# Designing a nanobody against HPr

The target is the phosphocarrier protein HPr from Bacillaceae.

Target sequence: MIKKQFIVNKETGFARPAILLVSLAHPFASDIFLECRGKRINLKHSPKSIMDIMDLEIKPGTEIYLKAIGADEVQAIEMIKDSLIKNDYVQ

Starting nanobody, numbered sequentially rather than by an antibody scheme: QVQLQESGGGLVQAGGSLRLSCVASGRLSSNYITVWFRQAPGKERKFVAAIEDESTYYAESVKGRFTISRDNAKNTVHLQMNSLKPEDTAVYYCHSVDTVLFEFYWGKGTQVTVSS

In silico complex, binder last:
Amino acid sequence: MIKKQFIVNKETGFARPAILLVSLAHPFASDIFLECRGKRINLKHSPKSIMDIMDLEIKPGTEIYLKAIGADEVQAIEMIKDSLIKNDYVQ
Amino acid sequence: QVQLQESGGGLVQAGGSLRLSCVASGRLSSNYITVWFRQAPGKERKFVAAIEDESTYYAESVKGRFTISRDNAKNTVHLQMNSLKPEDTAVYYCHSVDTVLFEFYWGKGTQVTVSS
């Protein structure tokens, strides 16, 4: 199990980061969760996952966590982390 | 509309090599992520490798044997697979995420079979 903390950068809502997270989680065997404000969202429940993330109303400065459990958990967290940073969605 | 097509699969003996290609038939934006994953019959899919710009990522089981690369001029991502093992046998799929347009594309898969 690997868990990483991030601070959100974007001011225009979280739709693009949510879509990116759900898309990147798909190829991995691991269960991958977004955690925010004590709520945990499974990123592999595709259409529902995006709606659930948007309902969190994540704003710049919000603290979020990514958690992965499974055989490829290290690769999952590393790739998703790098992509979030590269796209300036997190600090 | 972008479509992805995998090619380069086939039958090969253990220790051999194959080079897979994932070709996009439409216009992709200047930044997109391509992921290779594989699925054997009755098994869950497994991550193989990914590329975003110059950053590359590999499953532990393929590090040192597989190399992912991108040819932007041809909208093609390659997976060079060396030192193949029977456990590498699977259908290999590419998946691309266009991070400018937020569009997602899937290939139909290419079979790789590695015999002992």
């Amino acid at each position: 199990m690997i868990k990483k903390q991030f601070i959100v950068n974007k001011e225009t809502g979280f739709a693009r980061p949510a879509i990116l997270l759900v898309s990147l989680a798909h190829p991995f065997a691991s269960d991958i969760f977004l955690e925010c404000r004590g709520k945990r969202i499974n990123l592999k429940h595709s259409p529902k996952s995006i709606m659930d993330i948007m309902d969190l109303e994540i704003k710049p400065g919000t603290e979020i966590y990514l958690k992965a459990i499974g055989a490829d958990e290290v690769q999952a967290i590393e790739m998703i982390k790098d992509s979030l940073i590269k796209n300036d969605y997190v600090q | 509309q972008v479509q992805l097509q995998e090619s380069g699969g086939g039958l090969v003996q253990a220790g051999g090599s194959l080079r897979l290609s994932c070709v996009a038939s439409g216009r992709l934006s200047s930044n997109y992520i391509t992921v290779w994953f594989r699925q054997a019959p009755g098994k869950e899919r497994k991550f193989v490798a990914a590329i975003e710009d110059e950053s590359t990522y590999y499953a532990e089981s393929v590090k040192g044997r597989f190399t992912i690369s991108r040819d932007n001029a041809k909208n093609t991502v390659h997976l060079q697979m060396n030192s193949l093992k029977p456990e590498d046998t699977a259908v290999y799929y590419c998946h691309s995420v266009d991070t400018v347009l937020f569009e997602f594309y899937w290939g139909k898969g290419t079979q790789v079979t590695v015999s002992s």

Every structure and effect described here comes from computer prediction, and nothing was measured in the lab.

## CDR2 and its surroundings

The first candidate, D53T in CDR2, scores above the starting design. Binder D53 packs against target K86 and forms a salt bridge with it, whereas threonine only grazes that lysine. Elsewhere, binder S55 gains a hydrogen bond to K86 and binder T99 gains one to target N87, while binder A50 loses touch with target M79. The new bonds may outweigh the lost charge pair. This candidate becomes the baseline, the design on which further swaps are made.

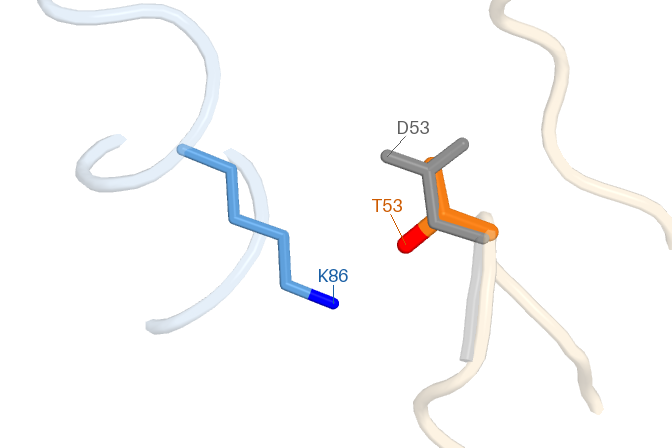
D53T beside target K86, with the old side chain in gray, the new one in orange and target residues in blue. Only one of the repeated predictions is pictured each time, with dashes for its possible hydrogen bonds; some don't hold up in repeat predictions, and the text doesn't count them.

Combining I33L in CDR1 with S55Y and Y57S in CDR2 is predicted to be very harmful. In the baseline, binder I33 rests on target L24, and S55 hydrogen-bonds to target K86. Binder Y57 lies across target E78, M79 and D82, with a hydrogen bond to D82. The candidate has no reliable modelled placement on the target, so its contacts cannot be read and no single swap can be blamed.

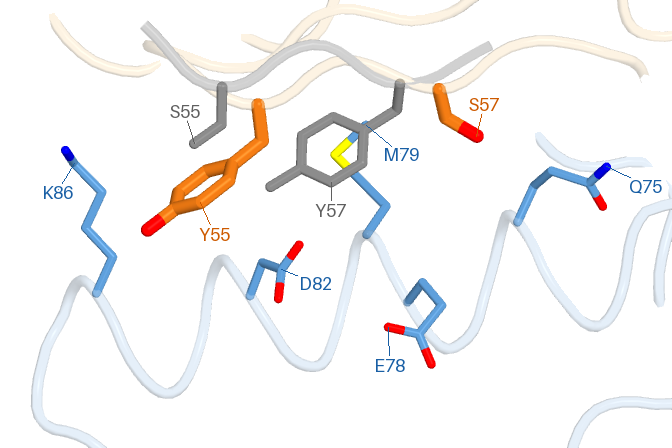
Y57S and S55Y, with target Q75, E78, M79, D82 and K86.

With E52Q in CDR2, predicted binding is greatly improved. Both side chains pack against target S83 and K86, and a backbone hydrogen bond to K86 persists, but glutamine trades a hydrogen bond to target N87 for one to S83. Binder T99 also settles against target L20, while binder N31 loses its bond to N87. Glutamine plausibly suits this helix because it keeps glutamate's reach, can donate hydrogen bonds and brings no negative charge toward target D82. E52Q joins D53T in the baseline.

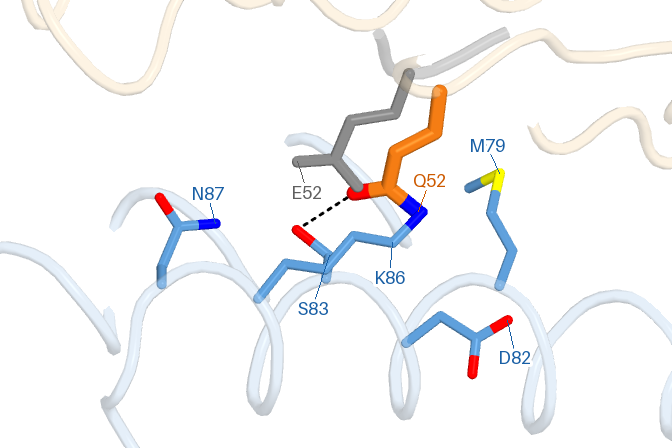
E52Q, with target M79, D82, S83, K86 and N87.

## CDR3 and the flanking loops

A candidate carrying Y58W in CDR2 and H95N and T99V in CDR3 scores far below the baseline. Binder position 58 only brushes target Q75 with either ring. N95 loses the histidine's hydrogen bond to target S23 and merely skims target H26. V99 lacks the threonine hydroxyl, and both the bond to target N87 and the close packing on L20 and N87 disappear. Binder F47 also loses its backbone hydrogen bond with target P27. The missing polar bonds are a likely cost, though the three swaps cannot be separated.

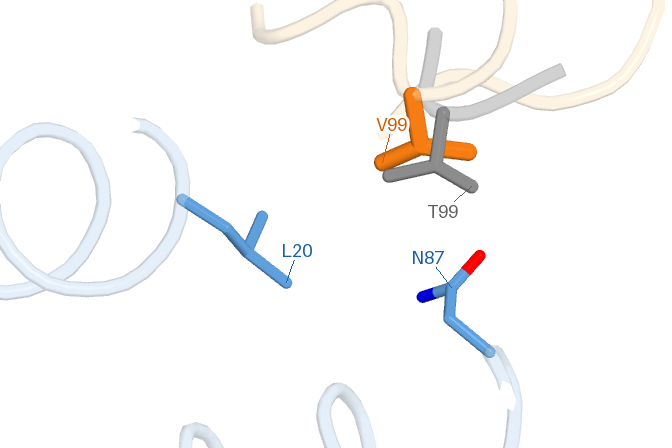
T99V, with target L20 and N87.

F102E in CDR3 is predicted to weaken binding sharply. Binder F102 packs on target R16 and I19. Glutamate stays against R16 and forms a salt bridge with it, but leaves I19, and binder H95 loses its bond to target S23. An exposed charge pair seems a poor substitute for a broad nonpolar ring here.

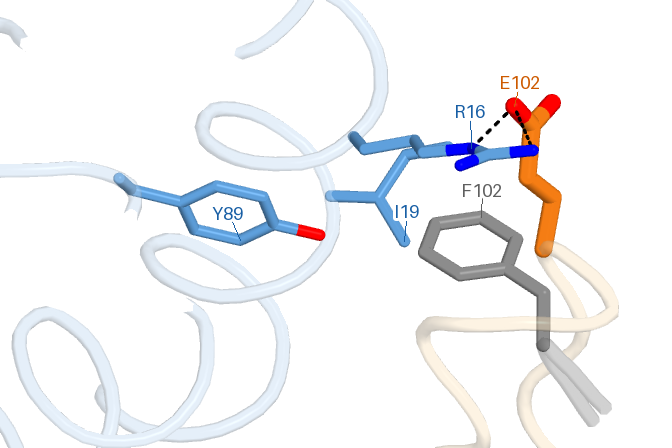
F102E, with target R16, I19 and Y89.

Together, the CDR2 swaps T53S, Y57H and Y58S are computed to be strongly unfavorable. Binder positions 53 and 58 make only marginal contact before and after, with target K86 and Q75 respectively. H57 keeps the tyrosine's packing on target M79 and D82 and its bond to D82, and adds contact with E78. Binder T99 slips off target L20, but the contacts do not explain so large a drop.

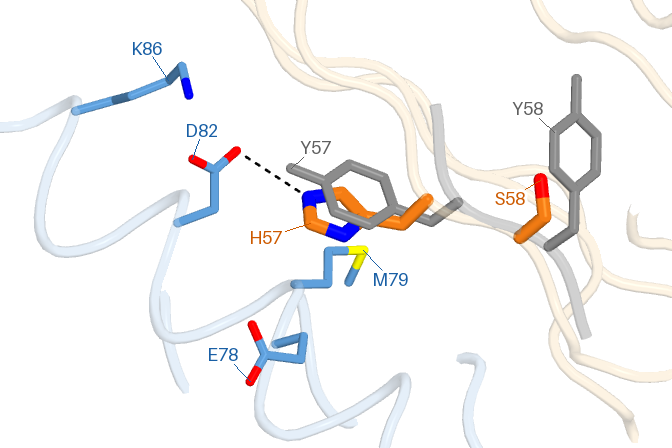
Y57H and Y58S, with target E78, M79, D82 and K86.

Predicted binding is much reduced by I33V in CDR1. Isoleucine packs on target L24, while valine, one carbon smaller, hardly reaches L24 or S83. The backbone bond between binder F47 and target P27 also goes. This nonpolar contact appears to need isoleucine's extra length.

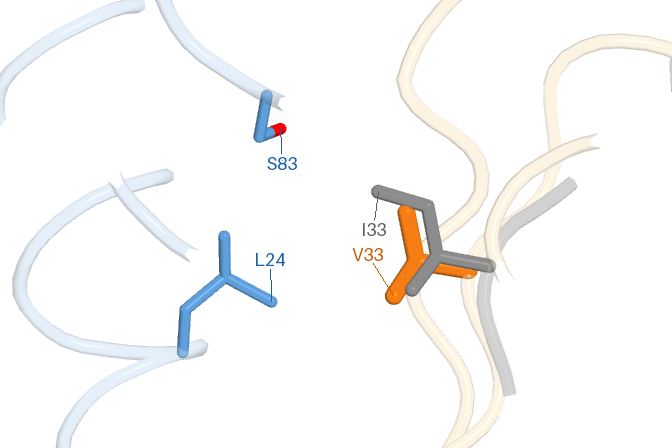
I33V, with target L24 and S83.

The CDR3 swap F102L scores well below the baseline, by a wide margin. Leucine still packs on target R16 and I19, and binder V100 gains a backbone hydrogen bond to R16. However, binder H95 loses its bond to target S23, and F47 its bond to target P27. A greasy side chain alone seems insufficient, and the flat ring may help seat the whole loop.

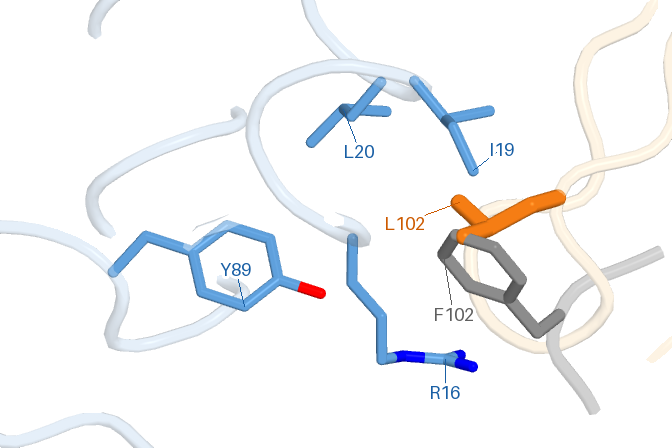
F102L, with target R16, I19, L20 and Y89.

F102T is predicted to be highly harmful. The small threonine keeps contact with target I19 but no longer packs on R16. Binder T99 and F104 come away from target L20 and I19 respectively, and H95 shifts its bond to the backbone of target S23. This again suggests that the ring supports its CDR3 neighbors.

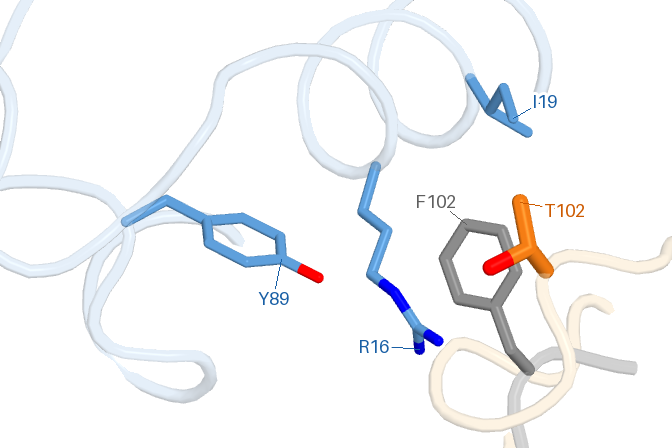
F102T, with target R16, I19 and Y89.

Nearby in CDR3, F104W is computed to be very unfavorable. Phenylalanine lies on target I19 and S23, but tryptophan keeps only S23. The bonds from binder H95 to target S23 and from binder F47 to target P27 are lost, as is the packing of binder R45 on target H26. The larger ring probably fits poorly against this helix and displaces the surrounding contacts.

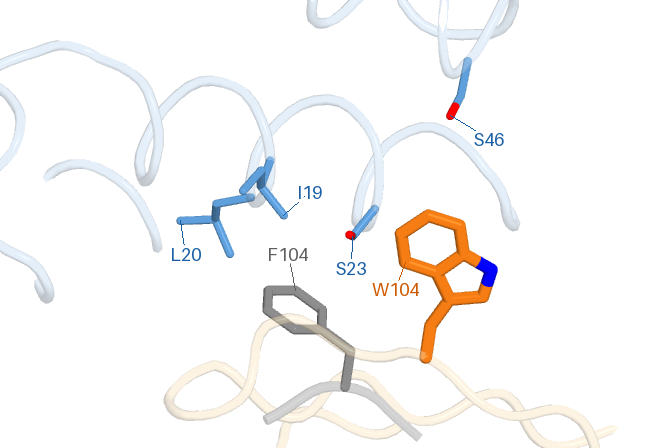
F104W, with target I19, L20, S23 and S46.

V97N, also in CDR3, greatly reduces predicted binding. Binder V97 sits over target L20, S23 and L24 with only light contact, yet the asparagine variant yields no trustworthy docked structure. A polar amide may be unwelcome beside two leucines, or valine may help shape the loop.

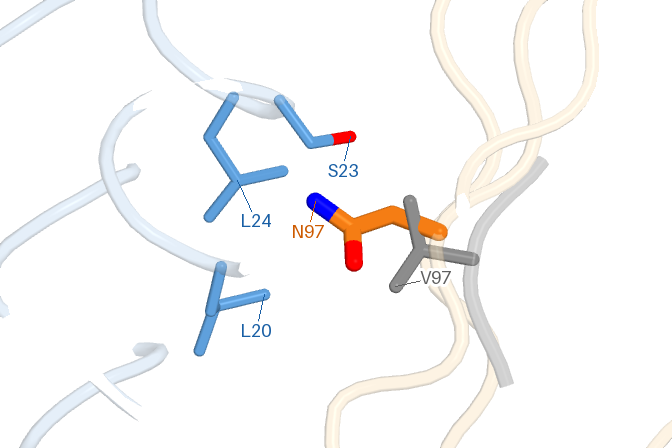
V97N laid onto the earlier design's pose, with target L20, S23 and L24.

## Across the three CDRs

The combination of L28M in CDR1, S55K in CDR2 and E103R in CDR3 is predicted to strengthen binding. Binder positions 28 and 103 have no consistent target contact before or after. At position 55, serine's hydrogen bond to target K86 gives way to lysine salt bridges with target E78 and D82. Matching this acidic patch is a plausible explanation, but no candidate isolates S55K, and E103R also makes the binder more positive. All three swaps enter the baseline.

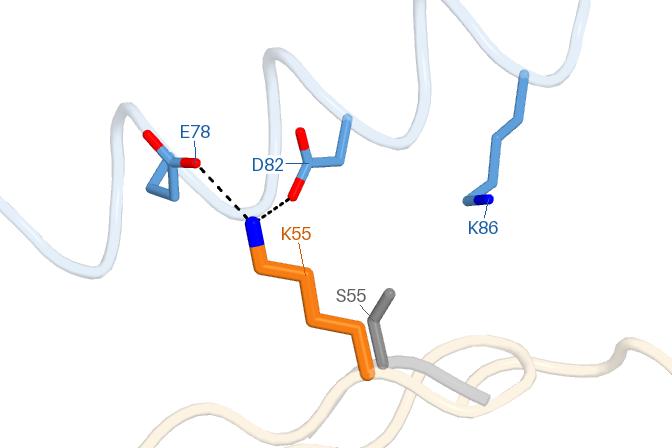
S55K, with target E78, D82 and K86.

On this baseline, F102K scores far lower. Lysine packs on target R16 but gives up I19 and places a positive charge beside the arginine. Binder F104 also leaves target L20. Since acidic, aliphatic and small polar replacements all fall short too, loss of the ring is a more general explanation than repulsion.

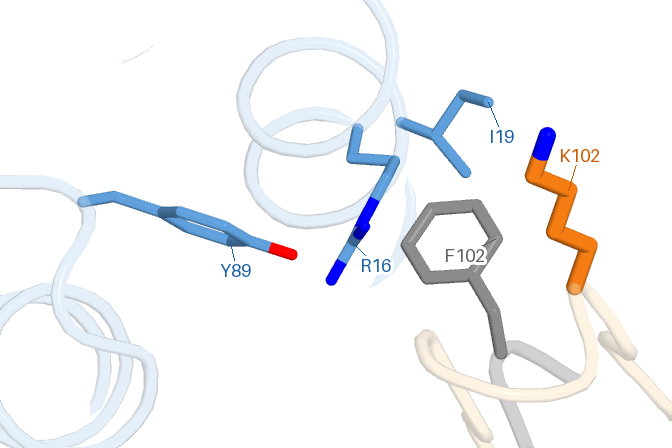
F102K, with target R16, I19 and Y89.

Q52N in CDR2 is predicted to be harmful. Glutamine packs on target S83 and hydrogen-bonds to it, while asparagine loses both contacts and only brushes target K86. The amide is the same but sits one carbon closer to the backbone, so reach appears to matter as well as neutrality.

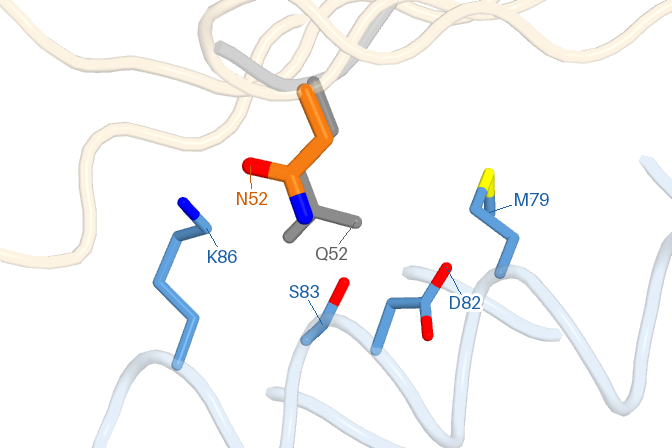
Q52N, with target M79, D82, S83 and K86.

With Y57L in CDR2, predicted binding falls steeply. Leucine preserves packing on target E78 and M79 and adds Q75, but cannot make tyrosine's hydrogen bond to target D82. The backbone bond from binder F47 to target P27 is also lost. Tyrosine's pairing of a ring with a hydroxyl probably suits this mixed nonpolar and acidic surface.

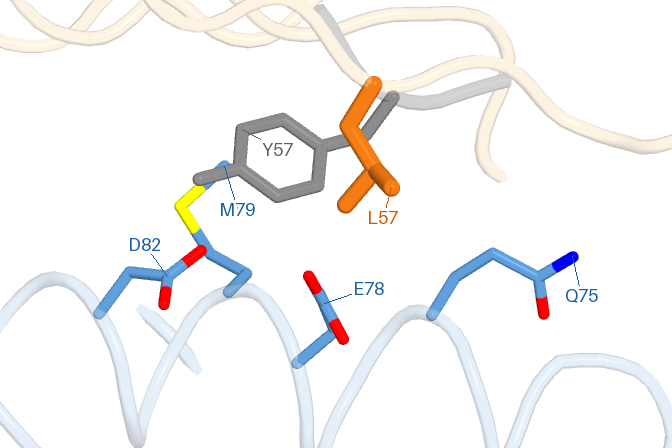
Y57L, with target Q75, E78, M79 and D82.

F104A in CDR3 is predicted to weaken binding greatly. In this baseline the ring spans target I19, L20 and S23, whereas alanine scarcely touches S23. The hydrogen bonds from binder H95 and F47 to target S23 and P27 vanish as well. Taken with F104W, this suggests a site that suits a phenylalanine-sized side chain.

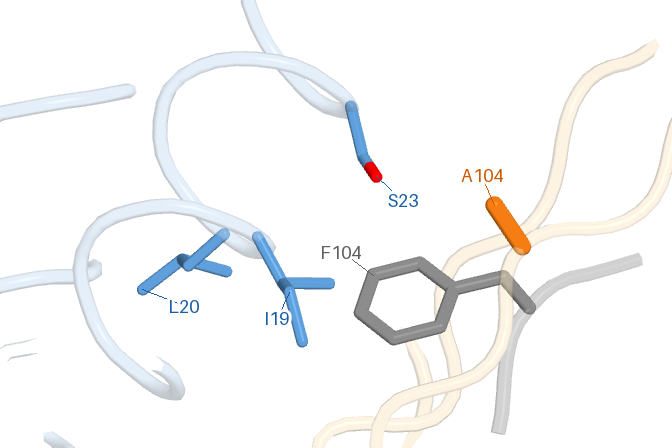
F104A, with target I19, L20 and S23.

## The whole interface

The best design carries L28M, E52Q, D53T, S55K and E103R. It scores far above the start, and its interface is predicted with confidence.

Final sequence: QVQLQESGGGLVQAGGSLRLSCVASGRMSSNYITVWFRQAPGKERKFVAAIQTEKTYYAESVKGRFTISRDNAKNTVHLQMNSLKPEDTAVYYCHSVDTVLFRFYWGKGTQVTVSS

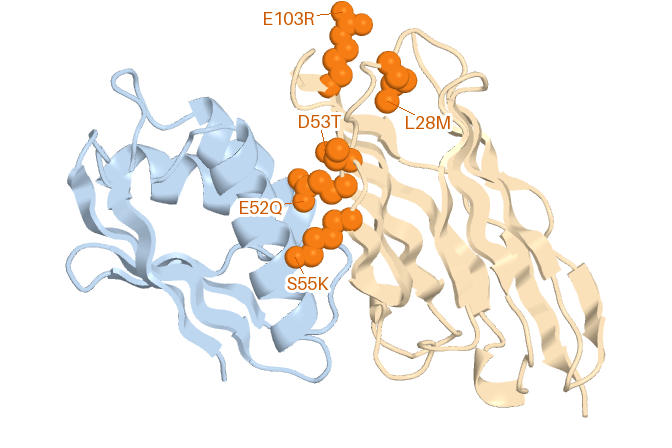
The final complex, with the target in pale blue, the binder in pale orange and side chains that differ from the start as orange spheres.

Along the target helix from R16 to H26, the predictions favor closely fitted nonpolar side chains: binder F102 on R16 and I19, F104 across I19, L20 and S23, and I33 on L24, with V97 kept nearby. Binder H95 and T99 add hydrogen bonds to target S23 and N87, although they were only changed as part of a group.

Along the target helix from Q75 to N87, the predictions favor polar side chains with enough reach: neutral Q52 for S83, and Y57 covering M79 while bonding to D82. With less certainty, they favor a positive charge at binder position 55 facing target E78 and D82.

Between these helices, the binder's framework residues F37, R45, F47 and W106 hold target H26 to F28. None was swapped, but F47's backbone bond to P27 is missing from many lower-scoring candidates.

The predictions argue against replacing either F102 or F104, shortening positions 33 or 52, placing asparagine at 97 or leucine at 57, and keeping acidic side chains at 52 and 53. A salt bridge alone is no guarantee of better predicted binding, especially when it costs well-fitted packing.